Designing an antibody Fv against a ferritin/DPS domain protein

How does an antibody grip a helical surface where charged and greasy side chains lie side by side? On this ferritin/DPS domain-containing protein from Actinomycetes, acids and lysines mingle with leucine, isoleucine, methionine and tryptophan. Covering nonpolar atoms pays, but taking water away from a charge costs energy unless a partner compensates.

Target sequence: MTQPNPVVVKALQQALVDLTDLSLQAKQAHWNIAGSGFRSLHLHLDEIVDEVRLAADDVAERMTAIQAIPDGRAATVAADSQVEPIDGGVLPTDKATVMIQERLEGVANRIKATLDEVDEYDHLSNDMLIGIATGLEKHAWMLRVSAEEQA

Starting Fv: VH: QVQLVQSGAEVKKPGSSVKVSCKASGGSDFFDIISWVRQAPGQGLEWMGGILPIFDITNYAQKFQGRVTITADESTSTAYMELSSLRSEDTAVYYCAREDLGLPSKSFIRRYALGIWGQGTTVTVSS VL: QSALTQPASVSASPGQSITISCTGTSSDIGGYGVVSWYQQHPGKAPKLLIFDDSERPSGVSHRFSGSKSGNTASLTISGLQAEDEADYYCASALRIRGAVFGTGTKVTVL

In silico complex, binder last:
């Protein structure tokens, strides 16, 4: 069995952990927002959750395809995620918008930082990570535009 | 609904340069890879290079390395392709194209395609 | 990277089905590349017909279908119509590494 490249595995595992946590943060906001623009943000947060969960699954399946072992257990996510937790409790829509926008941007930027090194070893994993990061940035942009309209 | 509108036709002399613009409307196009593809008269499609502006990533086909420069201006949603040291063989229609992120997919790995195309820019190189 | 090989032309009568082959290598179609197909009418820009080997964009007729096996991709046009007369190109592509296009196939409706 060919051993997977540890640089690629590290990038994929961190992406898996961050995406898993991001889906939880976005769903937490989806349940707990209140205020002006509620319905639009409520539906958009669920779209983000759906896309982020599909991205996490793609990352995990890519890991198994290169004979790595994805670890998405709750304890691992809690220990290794670099996503800053959003506030608990009821979240005003204007605050939740910015919090989720910043977390989306954070995950996208961390993935971007791995792209050159991953591409030395695994062009397909690199292509997938670009697609994921681009999707995260598009959602962050949509949230930023929404926040500007509310302000 | 995103549209790519390219600059108009140009006639150039050998040895000169041409810069073709590709302006996006109706969406946020700076997120997507903008590719440049050319087609000589009676010939097939040939990928020249592309840019992903949000991450400042640019790649060029080996054939054009050193002669092509692809840039983007996010503030105007416009990409540019500049081809230098023109030869008669560079006479072609030049297209910009981009990924259509609205296409349905169950995987990010397998969704890439050139879904949205500009109208093309004819560049004629004659002495 | 060499162009992907397609037949230069294919013709059939209205209502018939045709299949256009697109042959590459283990470095593109048989490996990492995702296959897409494009239709181009004279004087027009290409239009995406098939992406991700076999998927159709919204608005593309179900008469167009794509498949891939080994180093060969295929586009099938069923129920051939006069407006299907065009040039058809396959491509194998990744976001960063770009695209390799096929040599193109002219479809003639008799």
């Amino acid at each position: 069995m060919t051993q997977p490249n540890p640089v690629v595995v590290k990038a994929l595992q961190q992406a898996l952990v961050d995406l898993t946590d991001l889906s939880l943060q976005a769903k937490q906001a989806h349940w707990n927002i209140a205020g002006s623009g509620f319905r639009s943000l409520h539906l958009h947060l669920d779209e983000i959750v759906d896309e982020v969960r599909l991205a996490a699954d793609d990352v995990a399946e890519r890991m198994t395809a290169i004979q790595a072992i994805p670890d998405g257990r709750a304890a691992t996510v809690a220990a290794d995620s670099q996503v800053e937790p959003i506030d608990g409790g009821v979240l005003p829509t204007d605050k939740a918008t910015v919090m989720i926008q910043e977390r989306l941007e954070g995950v996208a930027n961390r993935i971007k930082a791995t792209l050159d090194e991953v591409d030395e070893y695994d062009h397909l994993s690199n292509d997938m990570l670009i697609g994921i990061a681009t999707g995260l940035e598009k959602h962050a942009w949509m949230l930023r535009v929404s926040a500007e309209e509310q302000a | 609904q995103v549209q790519l509108v390219q600059s108009g036709a140009e006639v150039k002399k050998p040895g000169s340069s041409v810069k073709v613009s590709c302006k996006a409307s109706g969406g946020s196009d700076f997120f997507d890879i903008i590719s440049w593809v050319r087609q000589a008269p009676g010939q097939g499609l040939e990928w020249m290079g592309g840019i992903l502006p949000i991450f400042d990533i640019t790649n060029y086909a080996q054939k054009f390395q050193g002669r092509v420069t692809i840039t983007a201006d996010e503030s105007t949603s416009t990409a540019y392709m500049e081809l230098s040291s023109l030869r008669s063989e560079d006479t072609a229609v030049y297209y910009c194209a981009r990924e259509d992120l609205g296409l349905p997919s169950k995987s990010f790995i397998r969704r890439y395609a050139l879904g949205i195309w500009g109208q093309g820019t004819t560049v004629t190189v004659s002495s | 990277q060499s162009a992907l090989t397609q037949p230069a032309s294919v013709s059939a009568s209205p209502g018939q089905s045709i299949t256009i082959s697109c042959t590459g290598t283990s470095s593109d179609i048989g490996g990492y590349g995702v296959v897409s197909w494009y239709q181009q009418h004279p004087g027009k820009a290409p239009k995406l017909l098939i992406f991700d080997d076999s998927e159709r964009p919204s608005g593309v007729s179900h008469r167009f279908s794509g498949s891939k096996s080994g180093n060969t991709a295929s586009l099938t046009i069923s129920g051939l119509q006069a407006e299907d007369e065009a040039d058809y190109y396959c491509a194998s592509a990744l976001r960063i590494r770009g695209a390799v296009f096929g040599t193109g196939t002219k479809v003639t409706v008799l």

Every structure and outcome here is a computational prediction; none comes from an assay. Numbering runs sequentially along each chain. Binder residues are marked heavy or light, and all others belong to the target. Each round is compared with the baseline, the best design so far.

1. What does heavy Leu101Asp + light Leu94Gly do to binding? The heavy leucine grazes target Lys138, and the light one rests against Asp127. Result: It weakens predicted binding, and the baseline stays. No reliable pose emerges, so the new contacts are unknown and neither replacement can be singled out.

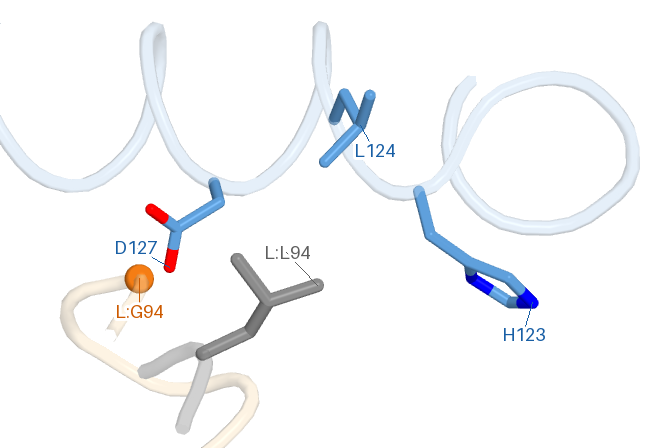
Light Leu94Gly near target His123, Leu124 and Asp127, with the old side chain gray, the new orange and the target's residues blue. These views use one predicted model apiece and draw its polar contacts as dashes; the description keeps to bonds found in a majority of the models.

2. Does light Ile96Phe weaken or strengthen binding? This CDR-L3 isoleucine brushes target Asp127 and Ile130. Result: Weakens, by prediction. The variant cannot be placed with confidence; perhaps the loop has no room for a rigid ring.

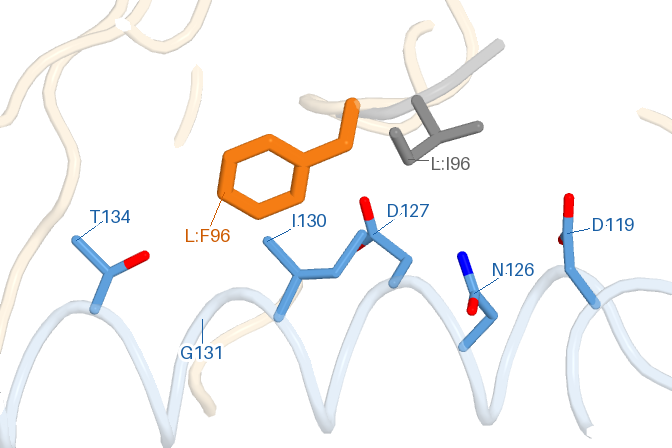
Light Ile96Phe near target Asn126, Asp127 and Ile130.

3. Does the light Tyr32Phe + light Ile96Asp variant hold on more tightly? The CDR-L1 tyrosine lies against target Leu124, while the isoleucine skims Asp127 and Ile130. Result: Seemingly not; its modelled grip loosens. The pose is uncertain. An acid near Asp127 could be repelled, though the missing hydroxyl may also matter.

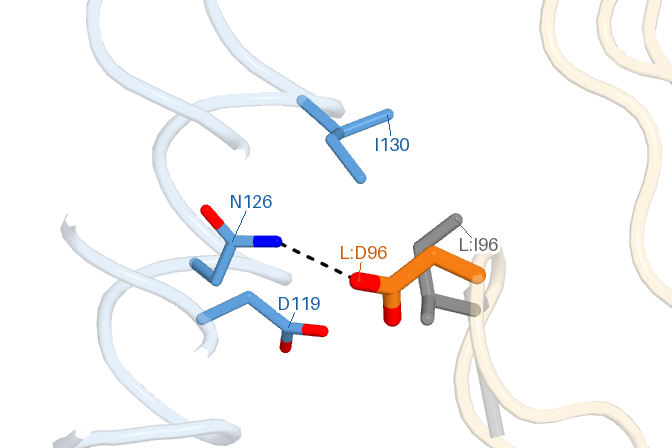
Light Ile96Asp near target Asp119, Asn126 and Ile130.

4. Is binding worse or better with light Arg95Thr? This CDR-L3 arginine meets target Asp127 through packing, a salt bridge and a backbone hydrogen bond, and also touches Ile130 and Gly131. Result: Worse, as computed. There is no dependable pose, but threonine lacks both the charge and the reach for that bridge, a likely cause.

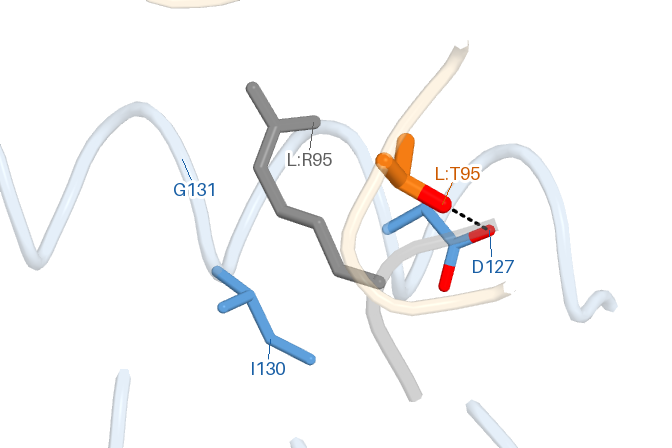
Light Arg95Thr beside target Asp127, Ile130 and Gly131.

5. What does heavy Phe31Arg + heavy Ile54Tyr do to binding? The CDR-H1 phenylalanine covers target Glu137, Lys138 and Trp141, and the CDR-H2 isoleucine leans on Glu137. Result: It greatly weakens predicted binding. With no trustworthy pose, we can only suspect a positive charge beside Lys138, crowding by tyrosine, or both.

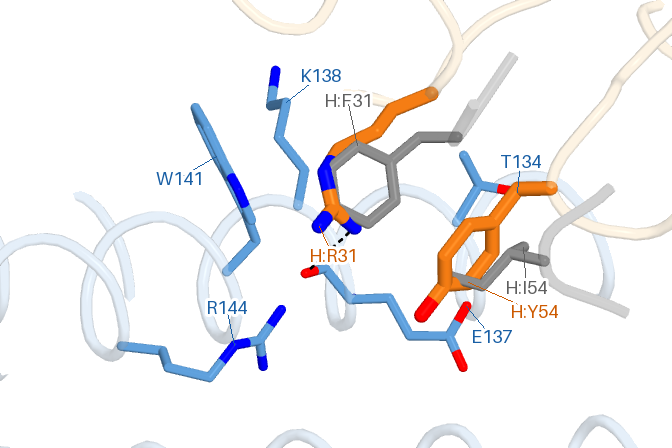
Heavy Phe31Arg + heavy Ile54Tyr near target Glu137, Lys138 and Trp141.

6. Does heavy Phe55Met + light Arg95Lys weaken or strengthen binding? The CDR-H2 ring sits against target Lys112, Ala133 and Glu137; the arginine pairs with Asp127. Result: Weakens, in the model, leaving the pose unresolved. Greasiness and charge are both preserved, so shape probably matters at one position or both.

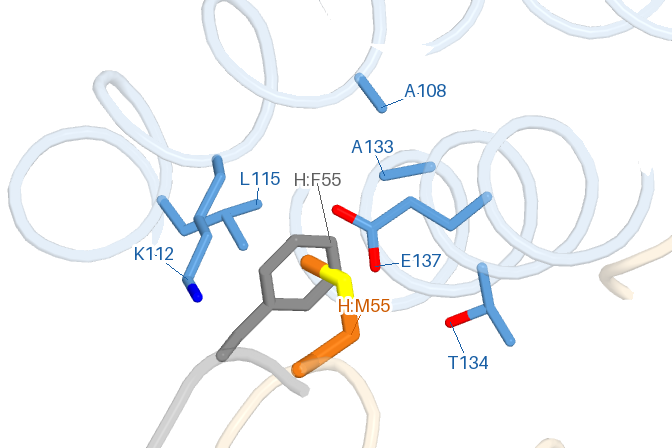
Heavy Phe55Met near target Lys112, Ala133 and Glu137.

7. Does the heavy Leu52Tyr variant hold on more tightly? This CDR-H2 leucine only just reaches target Ile130 and Thr134. Result: Seemingly not; its predicted grip loosens sharply. No convincing pose is found. A residue with little contact may still occupy a space too tight for tyrosine.

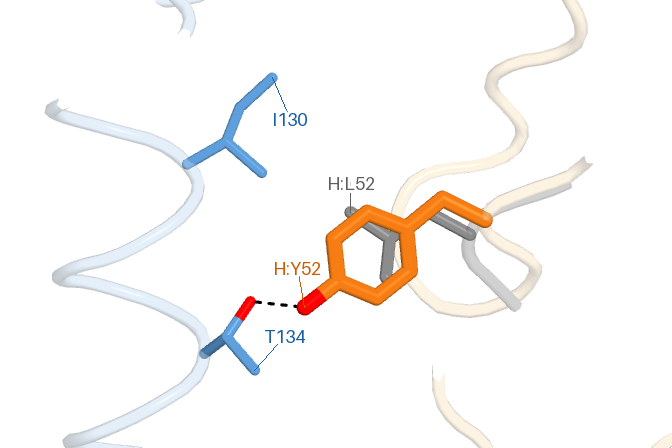
Heavy Leu52Tyr beside target Ile130 and Thr134.

8. Is binding worse or better with heavy Ile54Val + heavy Leu101Asp? The isoleucine leans on target Glu137, and the CDR-H3 leucine grazes Lys138. Result: Better, by prediction, and both enter the baseline. The aspartate forms a salt bridge with Lys138, while the valine just brushes Thr134. Heavy Phe31 gains contact with Thr134, light Ile96 gains a backbone hydrogen bond to Asp127, and light Arg95 leaves Gly131. The bridge plausibly helps, but neither replacement is tested alone. The same aspartate appears in round 1, so its partner seems to matter.

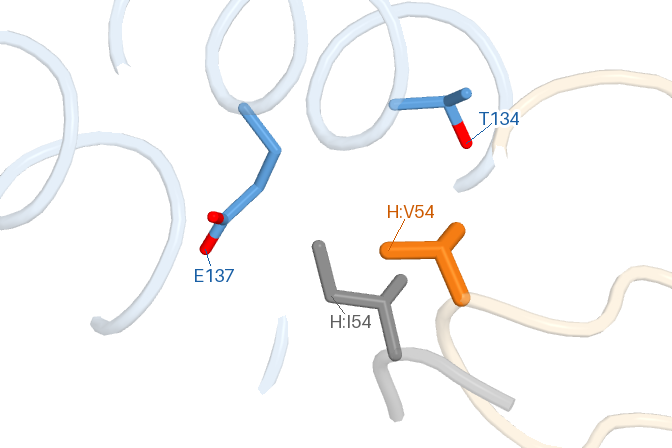
Heavy Ile54Val beside target Thr134 and Glu137.

9. What does heavy Phe31Lys + heavy Phe55His do to binding? Both rings touch target Thr134 and Glu137; the first also covers Lys138 and Trp141, the second Lys112 and Ala133. Result: It greatly weakens computed binding. The pose is unreliable, but more polar side chains probably make poorer covers for the carbon-rich parts of this patch.

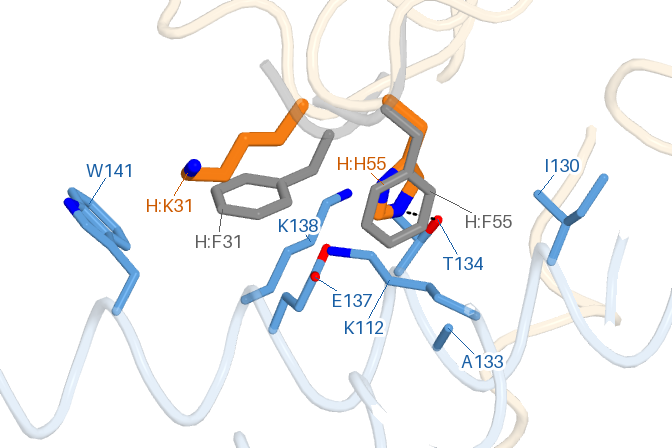
Heavy Phe31Lys + heavy Phe55His near target Lys112, Glu137, Lys138 and Trp141.

10. Does heavy Arg111Ser + light Ile96Pro weaken or strengthen binding? The CDR-H3 arginine has no lasting target contact; the isoleucine touches Ile130 and makes a backbone hydrogen bond to Asp127. Result: Weakens, as modelled. Serine also stays clear of the target, and proline rests on His123 and Asp127 without the hydrogen bond. Proline's lack of a backbone NH may explain the loss, though the arginine could matter indirectly.

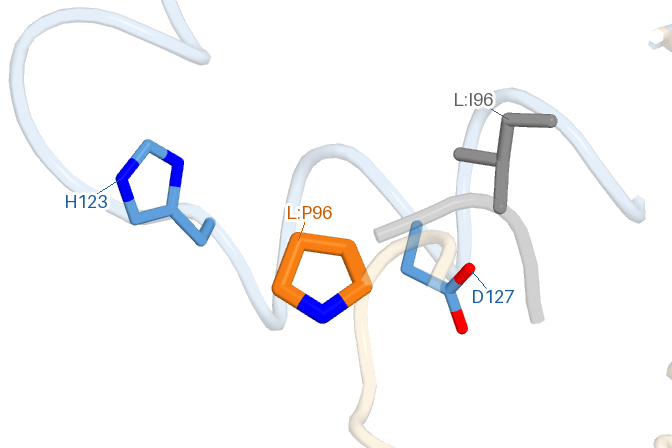
Light Ile96Pro near target His123 and Asp127, with the old binder laid onto the new pose.

11. Does the heavy Ile109Leu variant hold on more tightly? This CDR-H3 isoleucine contacts target Asp58 and Met128. Result: Seemingly not; its predicted grip stays similar, and the baseline is unchanged. Leucine keeps only Met128. Light Arg95 picks up packing and a salt bridge with Asp127 as light Ile96 loses its hydrogen bond there, so the changes may cancel.

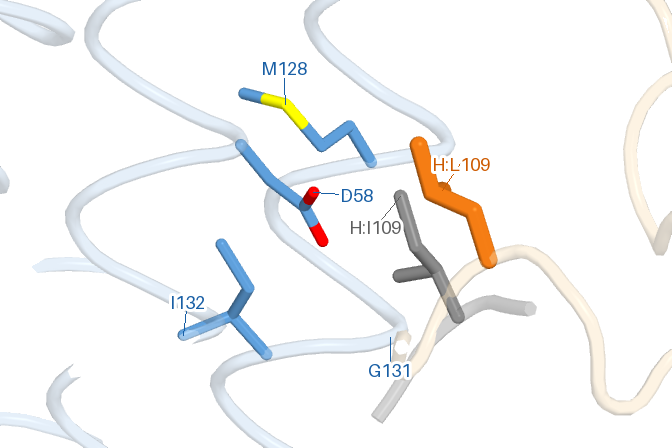
Heavy Ile109Leu near target Asp58, Met128 and Ile132.

12. Is binding worse or better with heavy Phe31Asp + heavy Phe108Gly? The first ring covers target Thr134, Glu137, Lys138 and Trp141. The second, in CDR-H3, nestles among Glu51, Ala55, Ile132, Gly135, Leu136 and His139. Result: Far worse, by prediction, with no credible pose. Stripping out both broad contacts is the likely cause, though their shares cannot be separated.

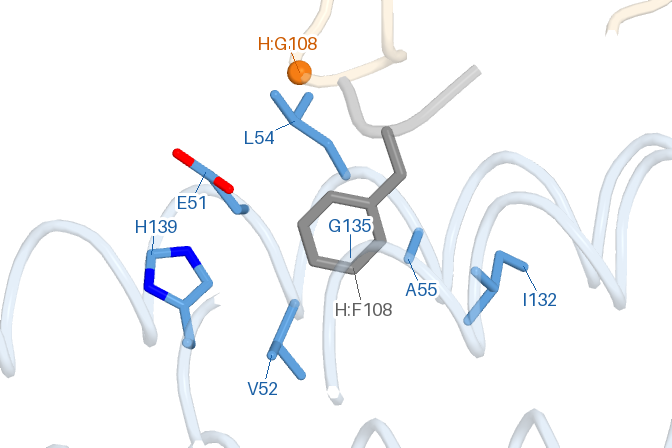
Heavy Phe108Gly near target Glu51, Ala55 and Ile132, with the variant laid onto the earlier design's pose.

13. What does heavy Asp29Ile do to binding? This CDR-H1 aspartate forms a salt bridge with target Lys138. Result: It strengthens predicted binding and joins the baseline. Isoleucine makes no persistent target contact, so the contacts do not explain the gain. Possibly, with heavy Asp101 available to Lys138, another acid costs more in lost hydration than it returns.

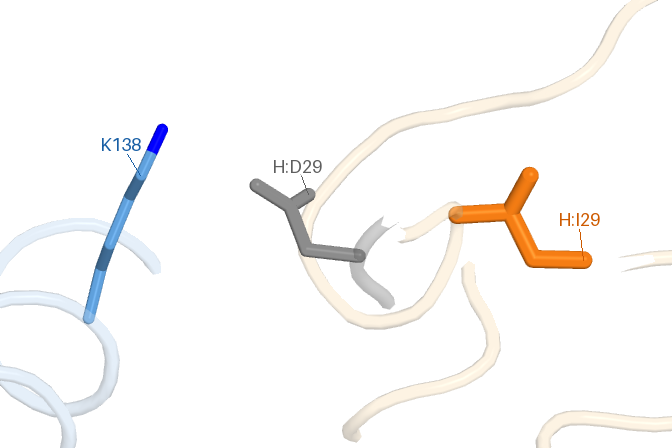
Heavy Asp29Ile near target Lys138.

14. Does heavy Phe55Val + heavy Ile109Asn weaken or strengthen binding? The ring spans target Lys112, Ala133, Thr134 and Glu137; the isoleucine contacts Asp58 and Met128. Result: Weakens, as computed. The new valine keeps only Lys112, and asparagine only Met128. Heavy Val54 settles onto Thr134 and Glu137, while light Ile96 loses its hydrogen bond to Asp127. Reduced nonpolar coverage at either replaced position could be responsible.

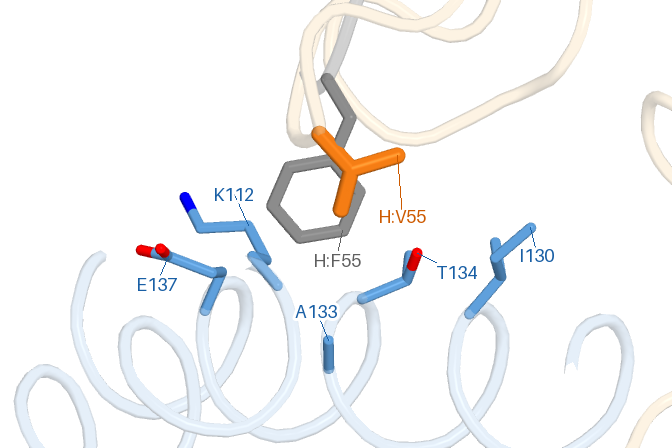
Heavy Phe55Val near target Lys112, Ala133, Thr134 and Glu137.

15. Does the heavy Ile57Val + heavy Phe108Met variant hold on more tightly? The CDR-H2 isoleucine touches target Ile130, and the ring meets Glu51, Ala55, Ile132 and Gly135. Result: Seemingly not; its modelled grip loosens. Valine falls short of Ile130, and methionine retains only Glu51 and Gly135. Each gives up hydrophobic contact, so either may contribute.

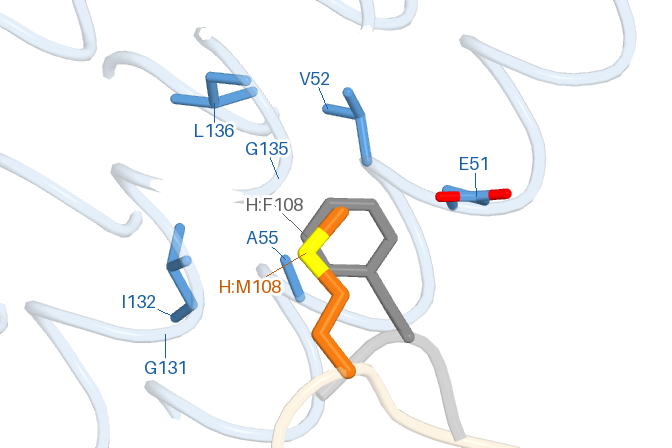
Heavy Phe108Met near target Glu51, Ala55, Ile132 and Gly135.

16. Is binding worse or better with heavy Gly102Ser + heavy Ile109Leu? The CDR-H3 glycine has no stable target contact; the isoleucine touches Asp58 and Met128. Result: Better, in the model, and both enter the baseline. Serine stays off the target, while leucine lies against Leu124 and Met128. Heavy Phe108 trades Gly135 for Gly131 and gains a backbone hydrogen bond to Asp58, and heavy Val54 reaches Glu137. Light Leu94 leaves Leu124, and light Ile96 loses its bond to Asp127. Since the leucine alone is neutral on an earlier baseline, serine may help by reshaping the loop, perhaps only in combination.

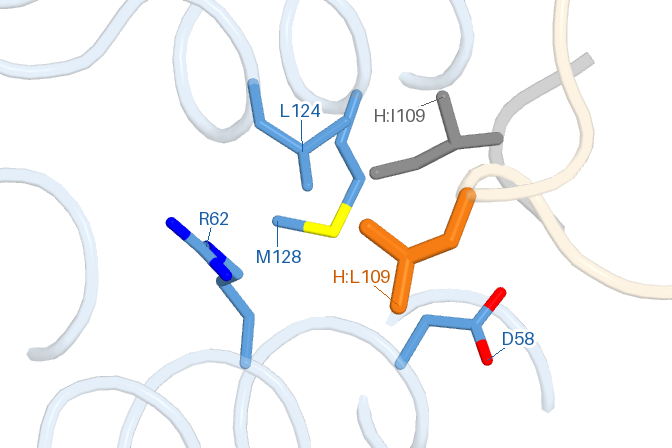
Heavy Ile109Leu near target Asp58, Leu124 and Met128, with the old binder laid onto the new pose.

17. What does heavy Phe31Ala do to binding? The ring covers target Glu137, Lys138 and Trp141. Result: It weakens predicted binding, and the baseline stays. Alanine touches only Lys138. That lysine gains a salt bridge with heavy Asp32 but also lies near the like charge of heavy Arg98. Heavy Leu52 meets Thr134, and light Arg97 loses its hydrogen bond to His123. The added contacts apparently cannot make up for the ring.

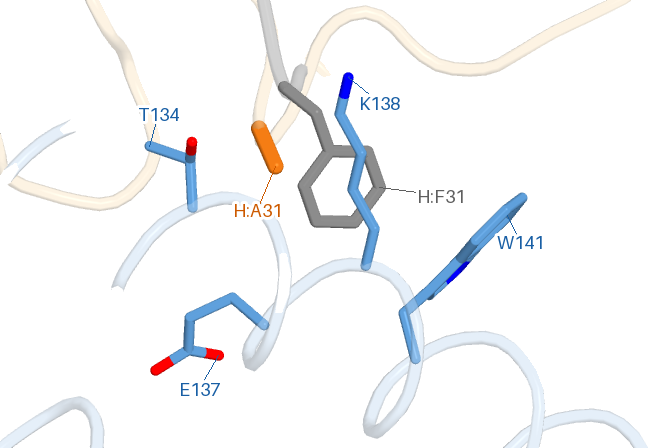
Heavy Phe31Ala near target Glu137, Lys138 and Trp141.

The best design is the baseline from round 16, predicted to bind far better than the start. It carries Asp29Ile + Ile54Val + Leu101Asp + Gly102Ser + Ile109Leu, all in the heavy chain, and its interface is modelled with confidence.

Final Fv: VH: QVQLVQSGAEVKKPGSSVKVSCKASGGSIFFDIISWVRQAPGQGLEWMGGILPVFDITNYAQKFQGRVTITADESTSTAYMELSSLRSEDTAVYYCAREDDSLPSKSFLRRYALGIWGQGTTVTVSS VL: QSALTQPASVSASPGQSITISCTGTSSDIGGYGVVSWYQQHPGKAPKLLIFDDSERPSGVSHRFSGSKSGNTASLTISGLQAEDEADYYCASALRIRGAVFGTGTKVTVL

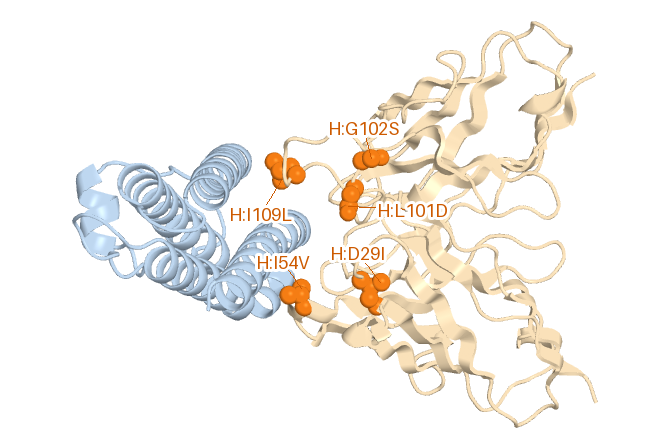
The whole final complex, with the target pale blue, the binder pale orange and side chains that differ from the start as orange spheres.

So what does this target want? The predictions favor aromatic coverage from the heavy chain: heavy Phe31 over target Glu137, Lys138 and Trp141; heavy Phe55 over Lys112, Ala133, Thr134 and Glu137; and heavy Phe108 among Glu51, Leu54, Ala55, Gly131 and Ile132. Only the first is tested alone. An aliphatic side chain at heavy 109 suits Met128, while heavy Ser107 and heavy Phe108 hydrogen-bond to Asp58.

From the light chain, they favor long, positive side chains facing acids: light Arg95 at target Asp127, and light Arg97, never varied, at Asp119 and His123. Light Tyr32 and light Leu94 supply the packing alongside.

They disfavor shrinking the phenylalanines or making them polar, shortening light Arg95, and putting rings at heavy 52 or light 96. Salt bridges need judging case by case: near target Lys138, the preferred design gains an acid at heavy 101 and gives one up at heavy 29.